Student: How can a small binder grip a site that mixes exposed strand backbone, oily side chains and charges of both signs? The target is a Flavobacterium NlpE N-terminal domain-containing protein: MKKLLLIPVLLTMSFCDTANPNKSNMTTIINSECPSDGKCTIQLLKNKSMDKKIDGIGKLFYQLVDSDNKSVIIYEYNRNTEEGLQDGQHKEEIVFEIDNGVFDLKLKDAQLENVKMLFGRHCFCRGQAGFFAVSKGTLNLSQKESHVTFGLDFKVDEVPQLYTKVNATVVK

The starting minibinder, our first parent, is: QVKEIRFKYPIKPDPKTPDNELYVAIKYNFFDENGNFLKWEIVTYDIEDLKKALEIAEERVKSV

Computed backbone of the complex, before any changes:
Amino acid sequence: MKKLLLIPVLLTMSFCDTANPNKSNMTTIINSECPSDGKCTIQLLKNKSMDKKIDGIGKLFYQLVDSDNKSVIIYEYNRNTEEGLQDGQHKEEIVFEIDNGVFDLKLKDAQLENVKMLFGRHCFCRGQAGFFAVSKGTLNLSQKESHVTFGLDFKVDEVPQLYTKVNATVVK
Amino acid sequence: QVKEIRFKYPIKPDPKTPDNELYVAIKYNFFDENGNFLKWEIVTYDIEDLKKALEIAEERVKSV
């Protein structure tokens, strides 16, 4: 039996927060725009890797597994929920893994598979929810001992997107 | 990491979907072993894909 722990859902940027881009790199911060009707968060899961899978009907998903040499970054937009609306949940996430030993990483288009990049769209929306491989865009990433800074431009043709850019620094 | 999938009810179609375009949505809620909520995900399935999957499962049961 696995024990354990919560993924701390801490954080972080409020919908009304006007982020100060000049804060120290030792602070987790999102520098890209977040849709105003929700909240955007970012986290880094140390010593985790992505195990991508396909269910029996062909839908893609992933599981987190322990790793000595990789970490997983999860960026998430979460729409604010209206009271009384049963099926109004809407979440869009970007998930990818990096080697703990990489200092600089530049990936374009099909190379985004090297980090197992997925776009997750979760809503009650026929044919437009689930996980989708990201194979169009550009990732530029810098990893230091204490934090990761990256910029991503991406496009997923299969489903709508509320954002196409992510720029962030995340503390380890 | 401990993952747990719970289903409370069949998820109804998006209210804005016309009645003649029904589908299935499954919301997965994940909890740790102490019952603390971790995250949620949604996937959708067309009804025909689910019917095919059920037919395959039924055939496997009959072949016992």
């Amino acid at each position: 039996m696995k024990k354990l722990l919560l993924i701390p859902v801490l954080l972080t940027m409020s919908f009304c927060d006007t982020a100060n881009p000049n804060k120290s790199n030792m602070t987790t911060i999102i520098n890209s725009e977040c849709p105003s009707d929700g909240k955007c968060t970012i986290q880094l899961l140390k010593n985790k890797s992505m195990d991508k899978k396909i269910d029996g009907i062909g839908k893609l998903f992933y599981q987190l597994v322990d790793s000595d040499n990789k970490s997983v970054i999860i960026y998430e937009y979460n729409r604010n929920t209206e009271e009384g609306l049963q099926d109004g949940q809407h979440k869009e996430e970007i998930v990818f893994e990096i080697d703990n030993g990489v200092f600089d990483l530049k990936l374009k288009d099909a190379q985004l598979e090297n980090v197992k990049m997925l776009f997750g769209r979760h809503c009650f929306c026929r044919g437009q929810a689930g996980f989708f491989a990201v194979s169009k865009g550009t990732l530029n990433l810098s990893q230091k001992e204490s934090h990761v800074t990256f910029g991503l431009d991406f496009k997923v043709d299969e489903v709508p997107q509320l954002y196409t850019k992510v720029n962030a620094t995340v503390v380890k | 990491q401990v993952k747990e999938i719970r289903f409370k009810y069949p998820i109804k179609p998006d209210p804005k979907t016309p009645d003649n375009e029904l589908y299935v949505a499954i919301k997965y809620n994940f909890f740790d072993e102490n019952g603390n909520f971790l995250k949620w995900e949604i996937v959708t399935y067309d009804i025909e894909d689910l019917k095919k999957a059920l037919e395959i499962a039924e055939e496997r049961v009959k072949s016992v």

Tutor: It must replace the water around those groups with suitable partners. Initially, its third strand hydrogen-bonds to target K91, H122, G130 and K59, while its first helix touches target I57. All structures here are computed, as is every judgment of whether a change strengthens, weakens or maintains binding.

Student: What does the binder change Q1I/E33Y do?

Tutor: The predicted effect is neutral, so the parent stays. Neither loop position holds the target before or after.

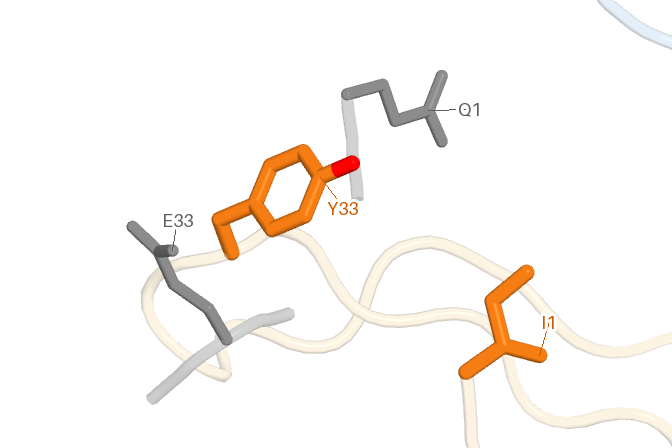
Q1I/E33Y, with no target residue nearby; close-ups show old side chains gray, new ones orange and any target residues blue. Each close-up shows one of several predicted models, with close polar atoms joined by dashes; the text counts only contacts that most of the models share.

Student: And P15R/K27R?

Tutor: Also neutral in the prediction, and not adopted. Position 15 remains uninvolved. As the pose shifts, residue 27 trades packing against target F124 for a graze of Q89, suggesting the old contact is dispensable here.

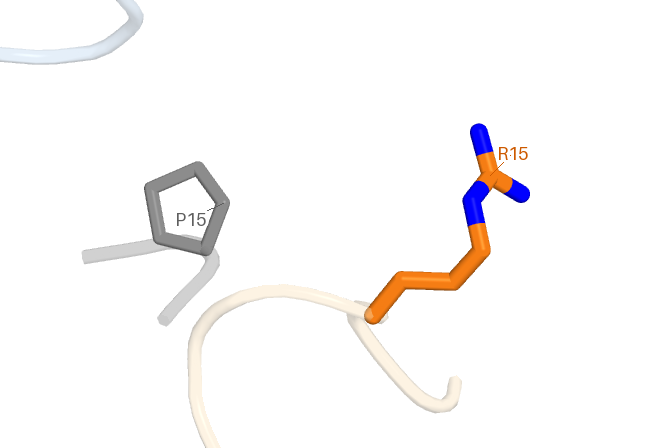
P15R, with the old binder overlaid on the new pose.

Student: What about L22W/T44N?

Tutor: Predicted binding is essentially unchanged, and the parent stands. W22 makes no lasting contact. N44 keeps threonine's hydrogen bonds to target K59 and G127 and adds others to the C123 and R126 backbone. The pose moves, however, and binder I42 loses its bond to target H122, so gains and losses may cancel.

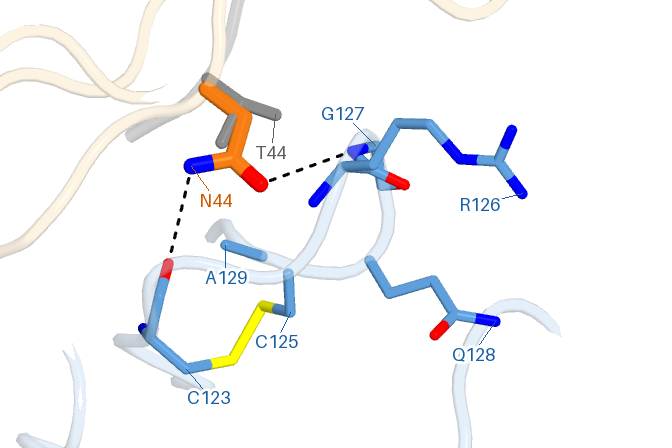
T44N beside target C123, R126 and G127.

Student: Q1M/P15E?

Tutor: This candidate has a neutral predicted effect and is set aside. Neither position engages the target with either side chain.

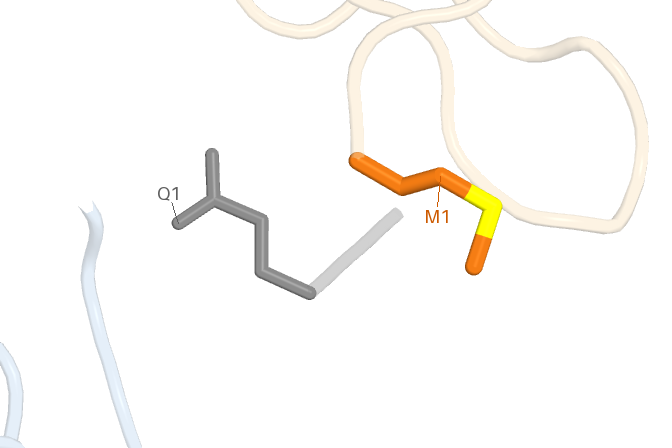
Q1M, with the old binder overlaid on the new pose.

Student: How does I11Y/T44I fare?

Tutor: The predicted effect is strongly negative, leaving no reliable pose. Isoleucine lacks a polar group to bond with target G127's backbone, which threonine and asparagine both supply. That may explain it, though enlarging I11, which skims target F124, could also matter.

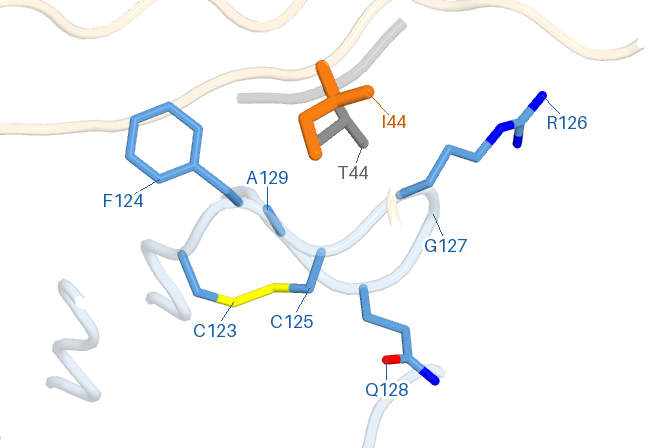
T44I by the target loop from C123 to A129.

Student: What about N36E/D49Y?

Tutor: The predicted effect is positive, making this the parent. Position 36 stays off the interface. Tyrosine takes over from aspartate against target I57, plausibly a better partner for that oily side chain. The pose also shifts, bringing binder K52 and I56 against target G56. Neither change is tested alone.

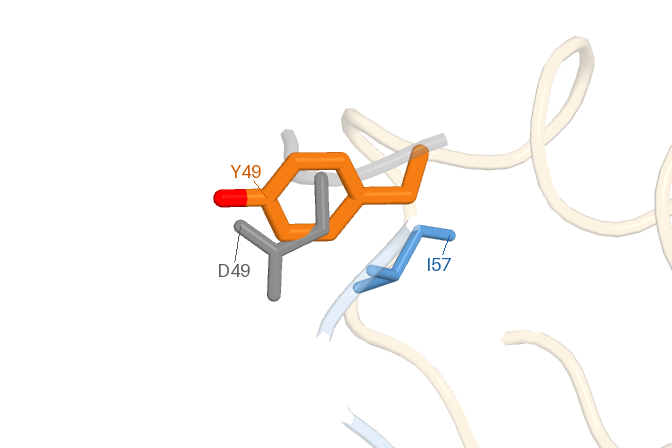
D49Y beside target I57.

Student: K39A/E41D?

Tutor: It has a large negative predicted effect, with no dependable complex. Binder E41 lies against target H122 and F131, and aspartate, one carbon shorter, may cover those rings poorly. Alanine also removes K39's light touch on target Y62.

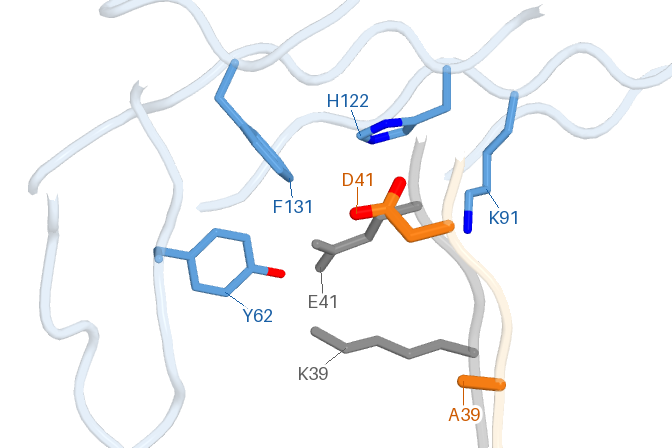
K39A/E41D near target Y62, K91, H122 and F131.

Student: And K12W/D19A?

Tutor: The prediction is sharply negative, and the pose becomes uncertain. In the parent, K12 has no stable contact and D19 only brushes target R126, so the contacts don't explain this.

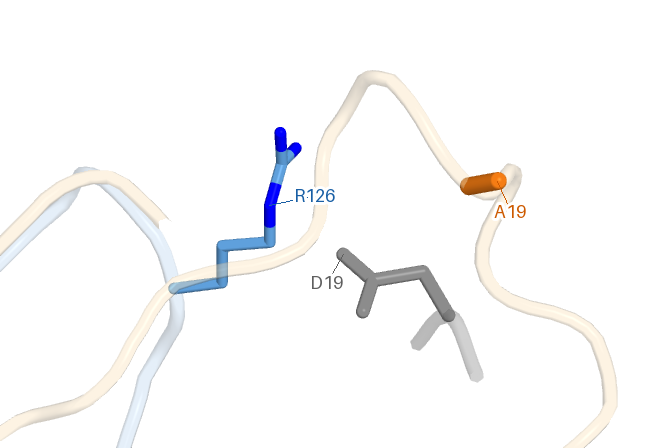
D19A near target R126, overlaid on the parent's pose.

Student: What happens with K39R/V43S?

Tutor: Its predicted effect is negative. R39 gains a hydrogen bond to target Y62, but serine loses valine's packing against target K59, and binder I42's backbone bond to G130 disappears. Perhaps valine, which favors strands, helps hold this stretch in place.

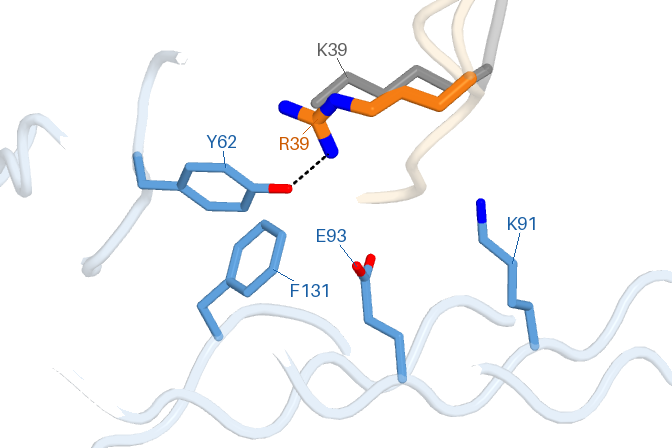
K39R near target Y62, K91, E93 and F131.

Student: R6E/I42D?

Tutor: Strongly negative in the prediction, with no trustworthy pose. Binder I42 nestles against target H122, C123 and F124, where burying a charge would probably be costly. R6 only grazes target Q89, but its charge reversal could contribute.

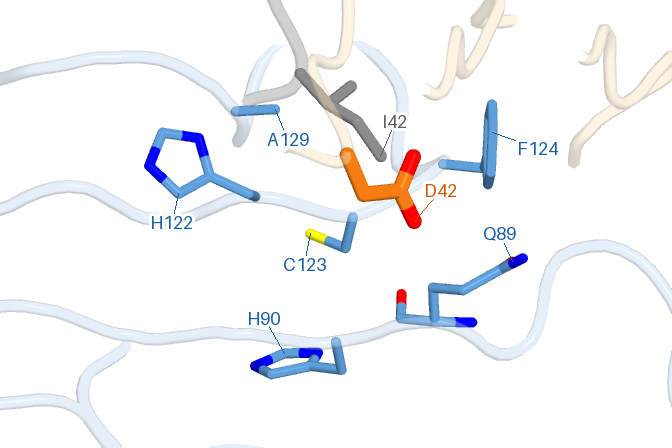
I42D near target H122, C123 and F124, overlaid on the parent's pose.

Student: How about N20H/K51P?

Tutor: The predicted effect is large and positive, and it becomes the parent. H20 gains a backbone hydrogen bond with target R126, while position 51 remains out of contact. Binder K27 replaces K8 in a salt bridge to target D87, P10 meets target F124, and D46 loses its bridge to R126. Either change could drive this rearrangement.

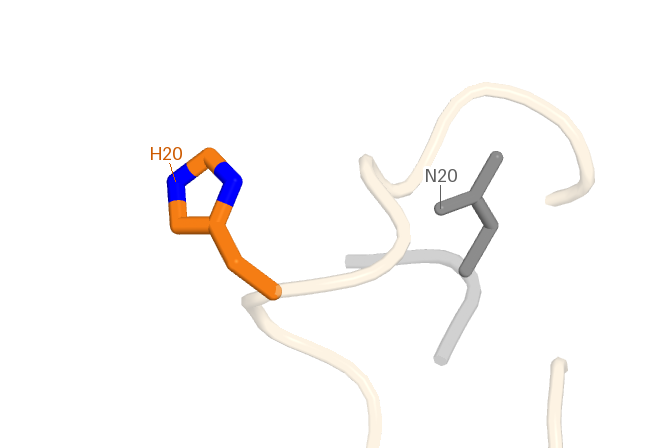
N20H, with the old binder overlaid on the new pose.

Student: F31L/K52V?

Tutor: Here the predicted effect is negative. V52 still touches target I57, and L31 gives up only a faint contact with target Q86. Binder K27 loses its links to target D87 and G88, so the cost may be indirect.

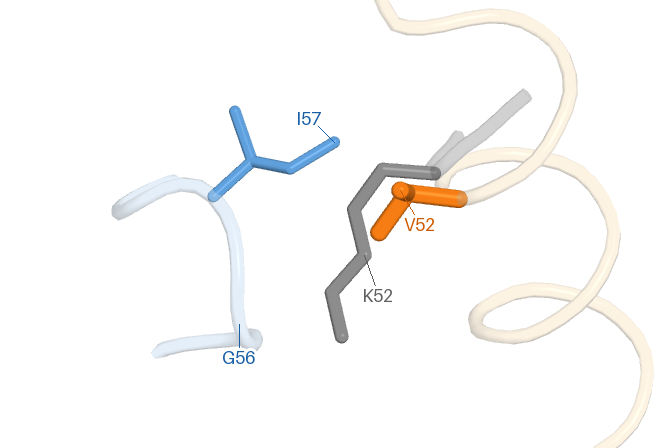
K52V beside target G56 and I57.

Student: What does Y23H/F37P do?

Tutor: Its predicted effect is negative too. Binder Y23 rests on target F124, C125 and R126 and hydrogen-bonds to that loop's backbone; the shorter histidine keeps only the R126 packing. Proline abandons F37's contacts with target Q86 and D87. Both losses may count.

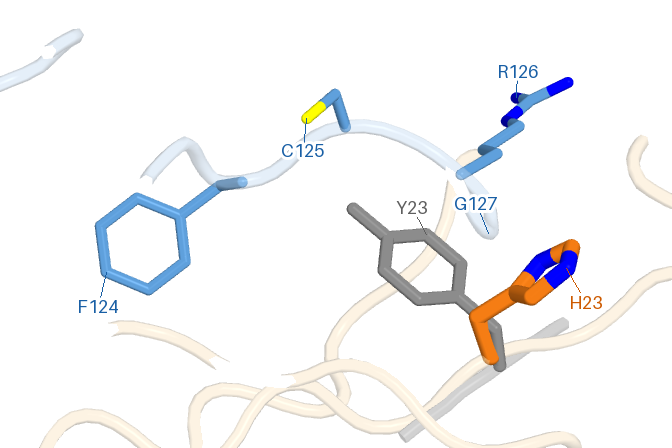
Y23H beside target F124 to G127.

Student: And E41A/Y45A?

Tutor: The prediction turns heavily negative, without a credible pose. Alanines remove most of what covers target H122 and F131 at position 41 and target I57 and K59 at position 45, along with tyrosine's hydrogen bond to D55. Their shares cannot be separated.

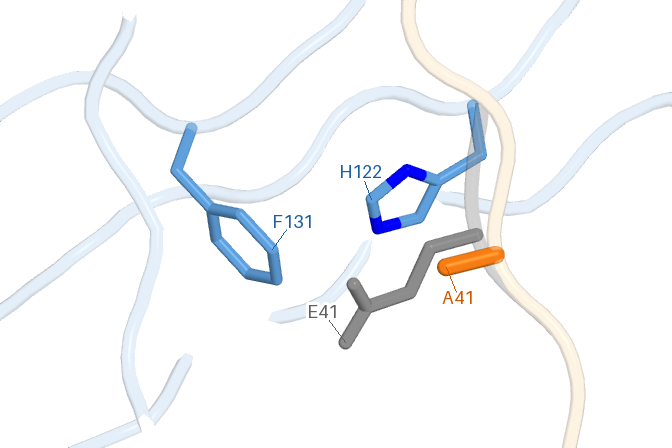
E41A near target H122 and F131, overlaid on the parent's pose.

Student: What about K27M/Y45L?

Tutor: The predicted effect is negative. L45 retains the packing on target I57 and K59 but cannot hydrogen-bond to D55. M27 still touches target F124 but forfeits the D87 salt bridge and G88 hydrogen bond. Keeping oily contact apparently does not compensate for those polar partners.

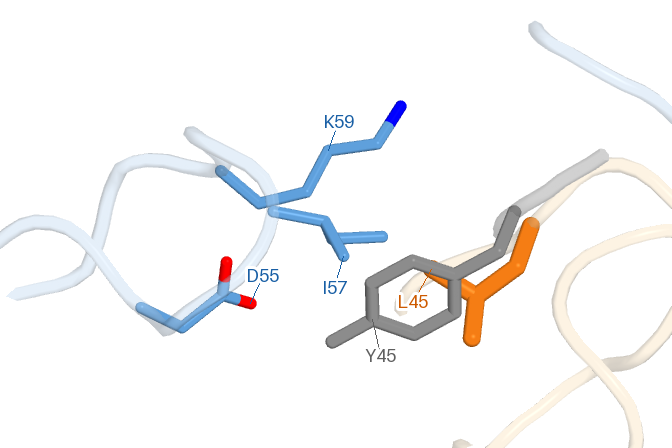
Y45L beside target D55, I57 and K59.

Student: P10R/I42L?

Tutor: A positive predicted effect makes this the parent. R10 exchanges proline's contact with target F124 for a salt bridge to D87, and binder K12 now reaches both. L42 preserves isoleucine's packing and backbone bonds. The new charge pairs may outweigh Y23's lost contact with target C125, though neither change is isolated.

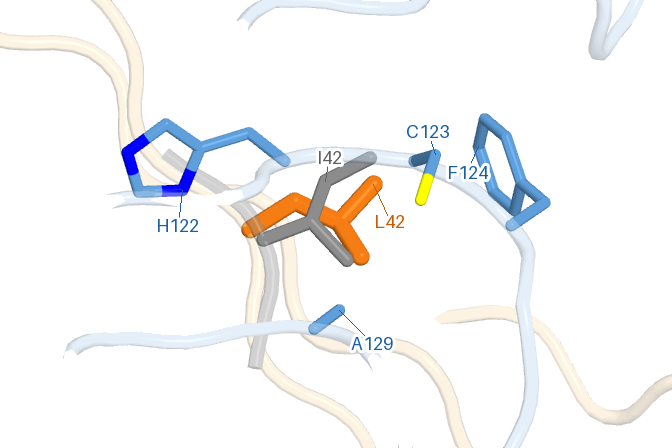
I42L against target H122, C123 and F124.

Student: T17W/E41V?

Tutor: The predicted effect is negative. W17 loses threonine's slight touch on target R126. V41 still meets target H122 and F131, but binder V43 slips off G130. Glutamate's length may matter, since every shorter replacement appears in a poorer candidate, though always with another change.

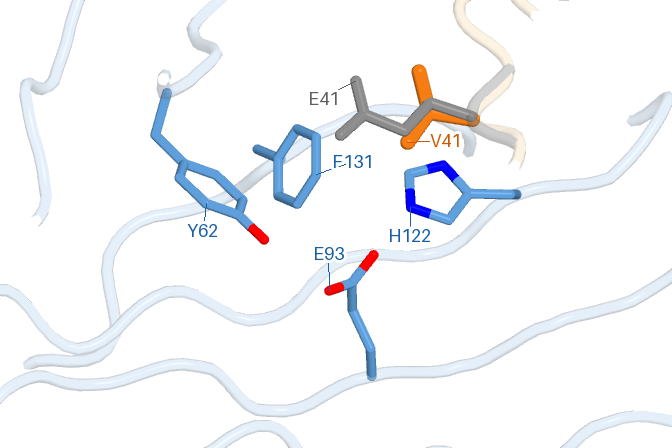
E41V near target Y62, E93, H122 and F131.

Student: Which design is best overall, and what does this target want?

Tutor: The best carries N36E/D49Y, N20H/K51P and P10R/I42L. It is predicted to bind far better than the start, with a confidently modelled interface: QVKEIRFKYRIKPDPKTPDHELYVAIKYNFFDENGEFLKWELVTYDIEYLPKALEIAEERVKSV

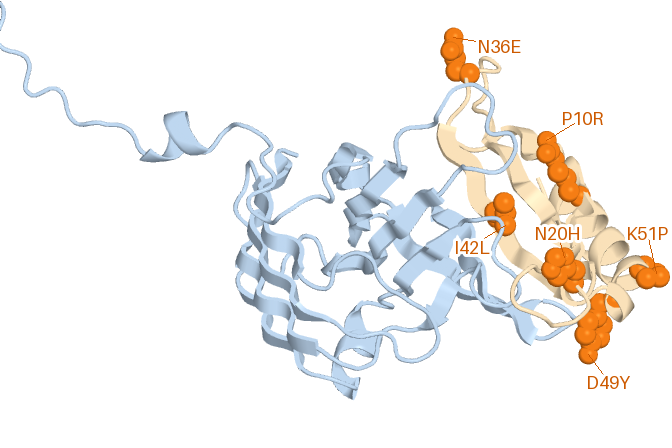
The final complex, with the target pale blue, the binder pale orange and changed side chains as orange spheres.

Tutor: The predictions favor a binder strand anchored by backbone hydrogen bonds. Along it, they favor W40 against target Q89, K91 and H122, glutamate at 41 over H122 and F131, leucine or isoleucine at 42 against F124, and valine at 43 against K59. Position 44 suits a small polar side chain that bonds to the target's loop.

Around that strand, they favor tyrosines at binder 23 and 45 for both packing and hydrogen bonding, and tyrosine at 49 against target I57. Positive residues such as binder R10 and K12 complement target D87, while binder D14, E21 and D46 pair with target R126.

They disfavor charge at binder 42, a purely oily side chain at 44, and shortening 23, 41, 43 or 45. Because every candidate pairs two changes, these preferences remain inferences.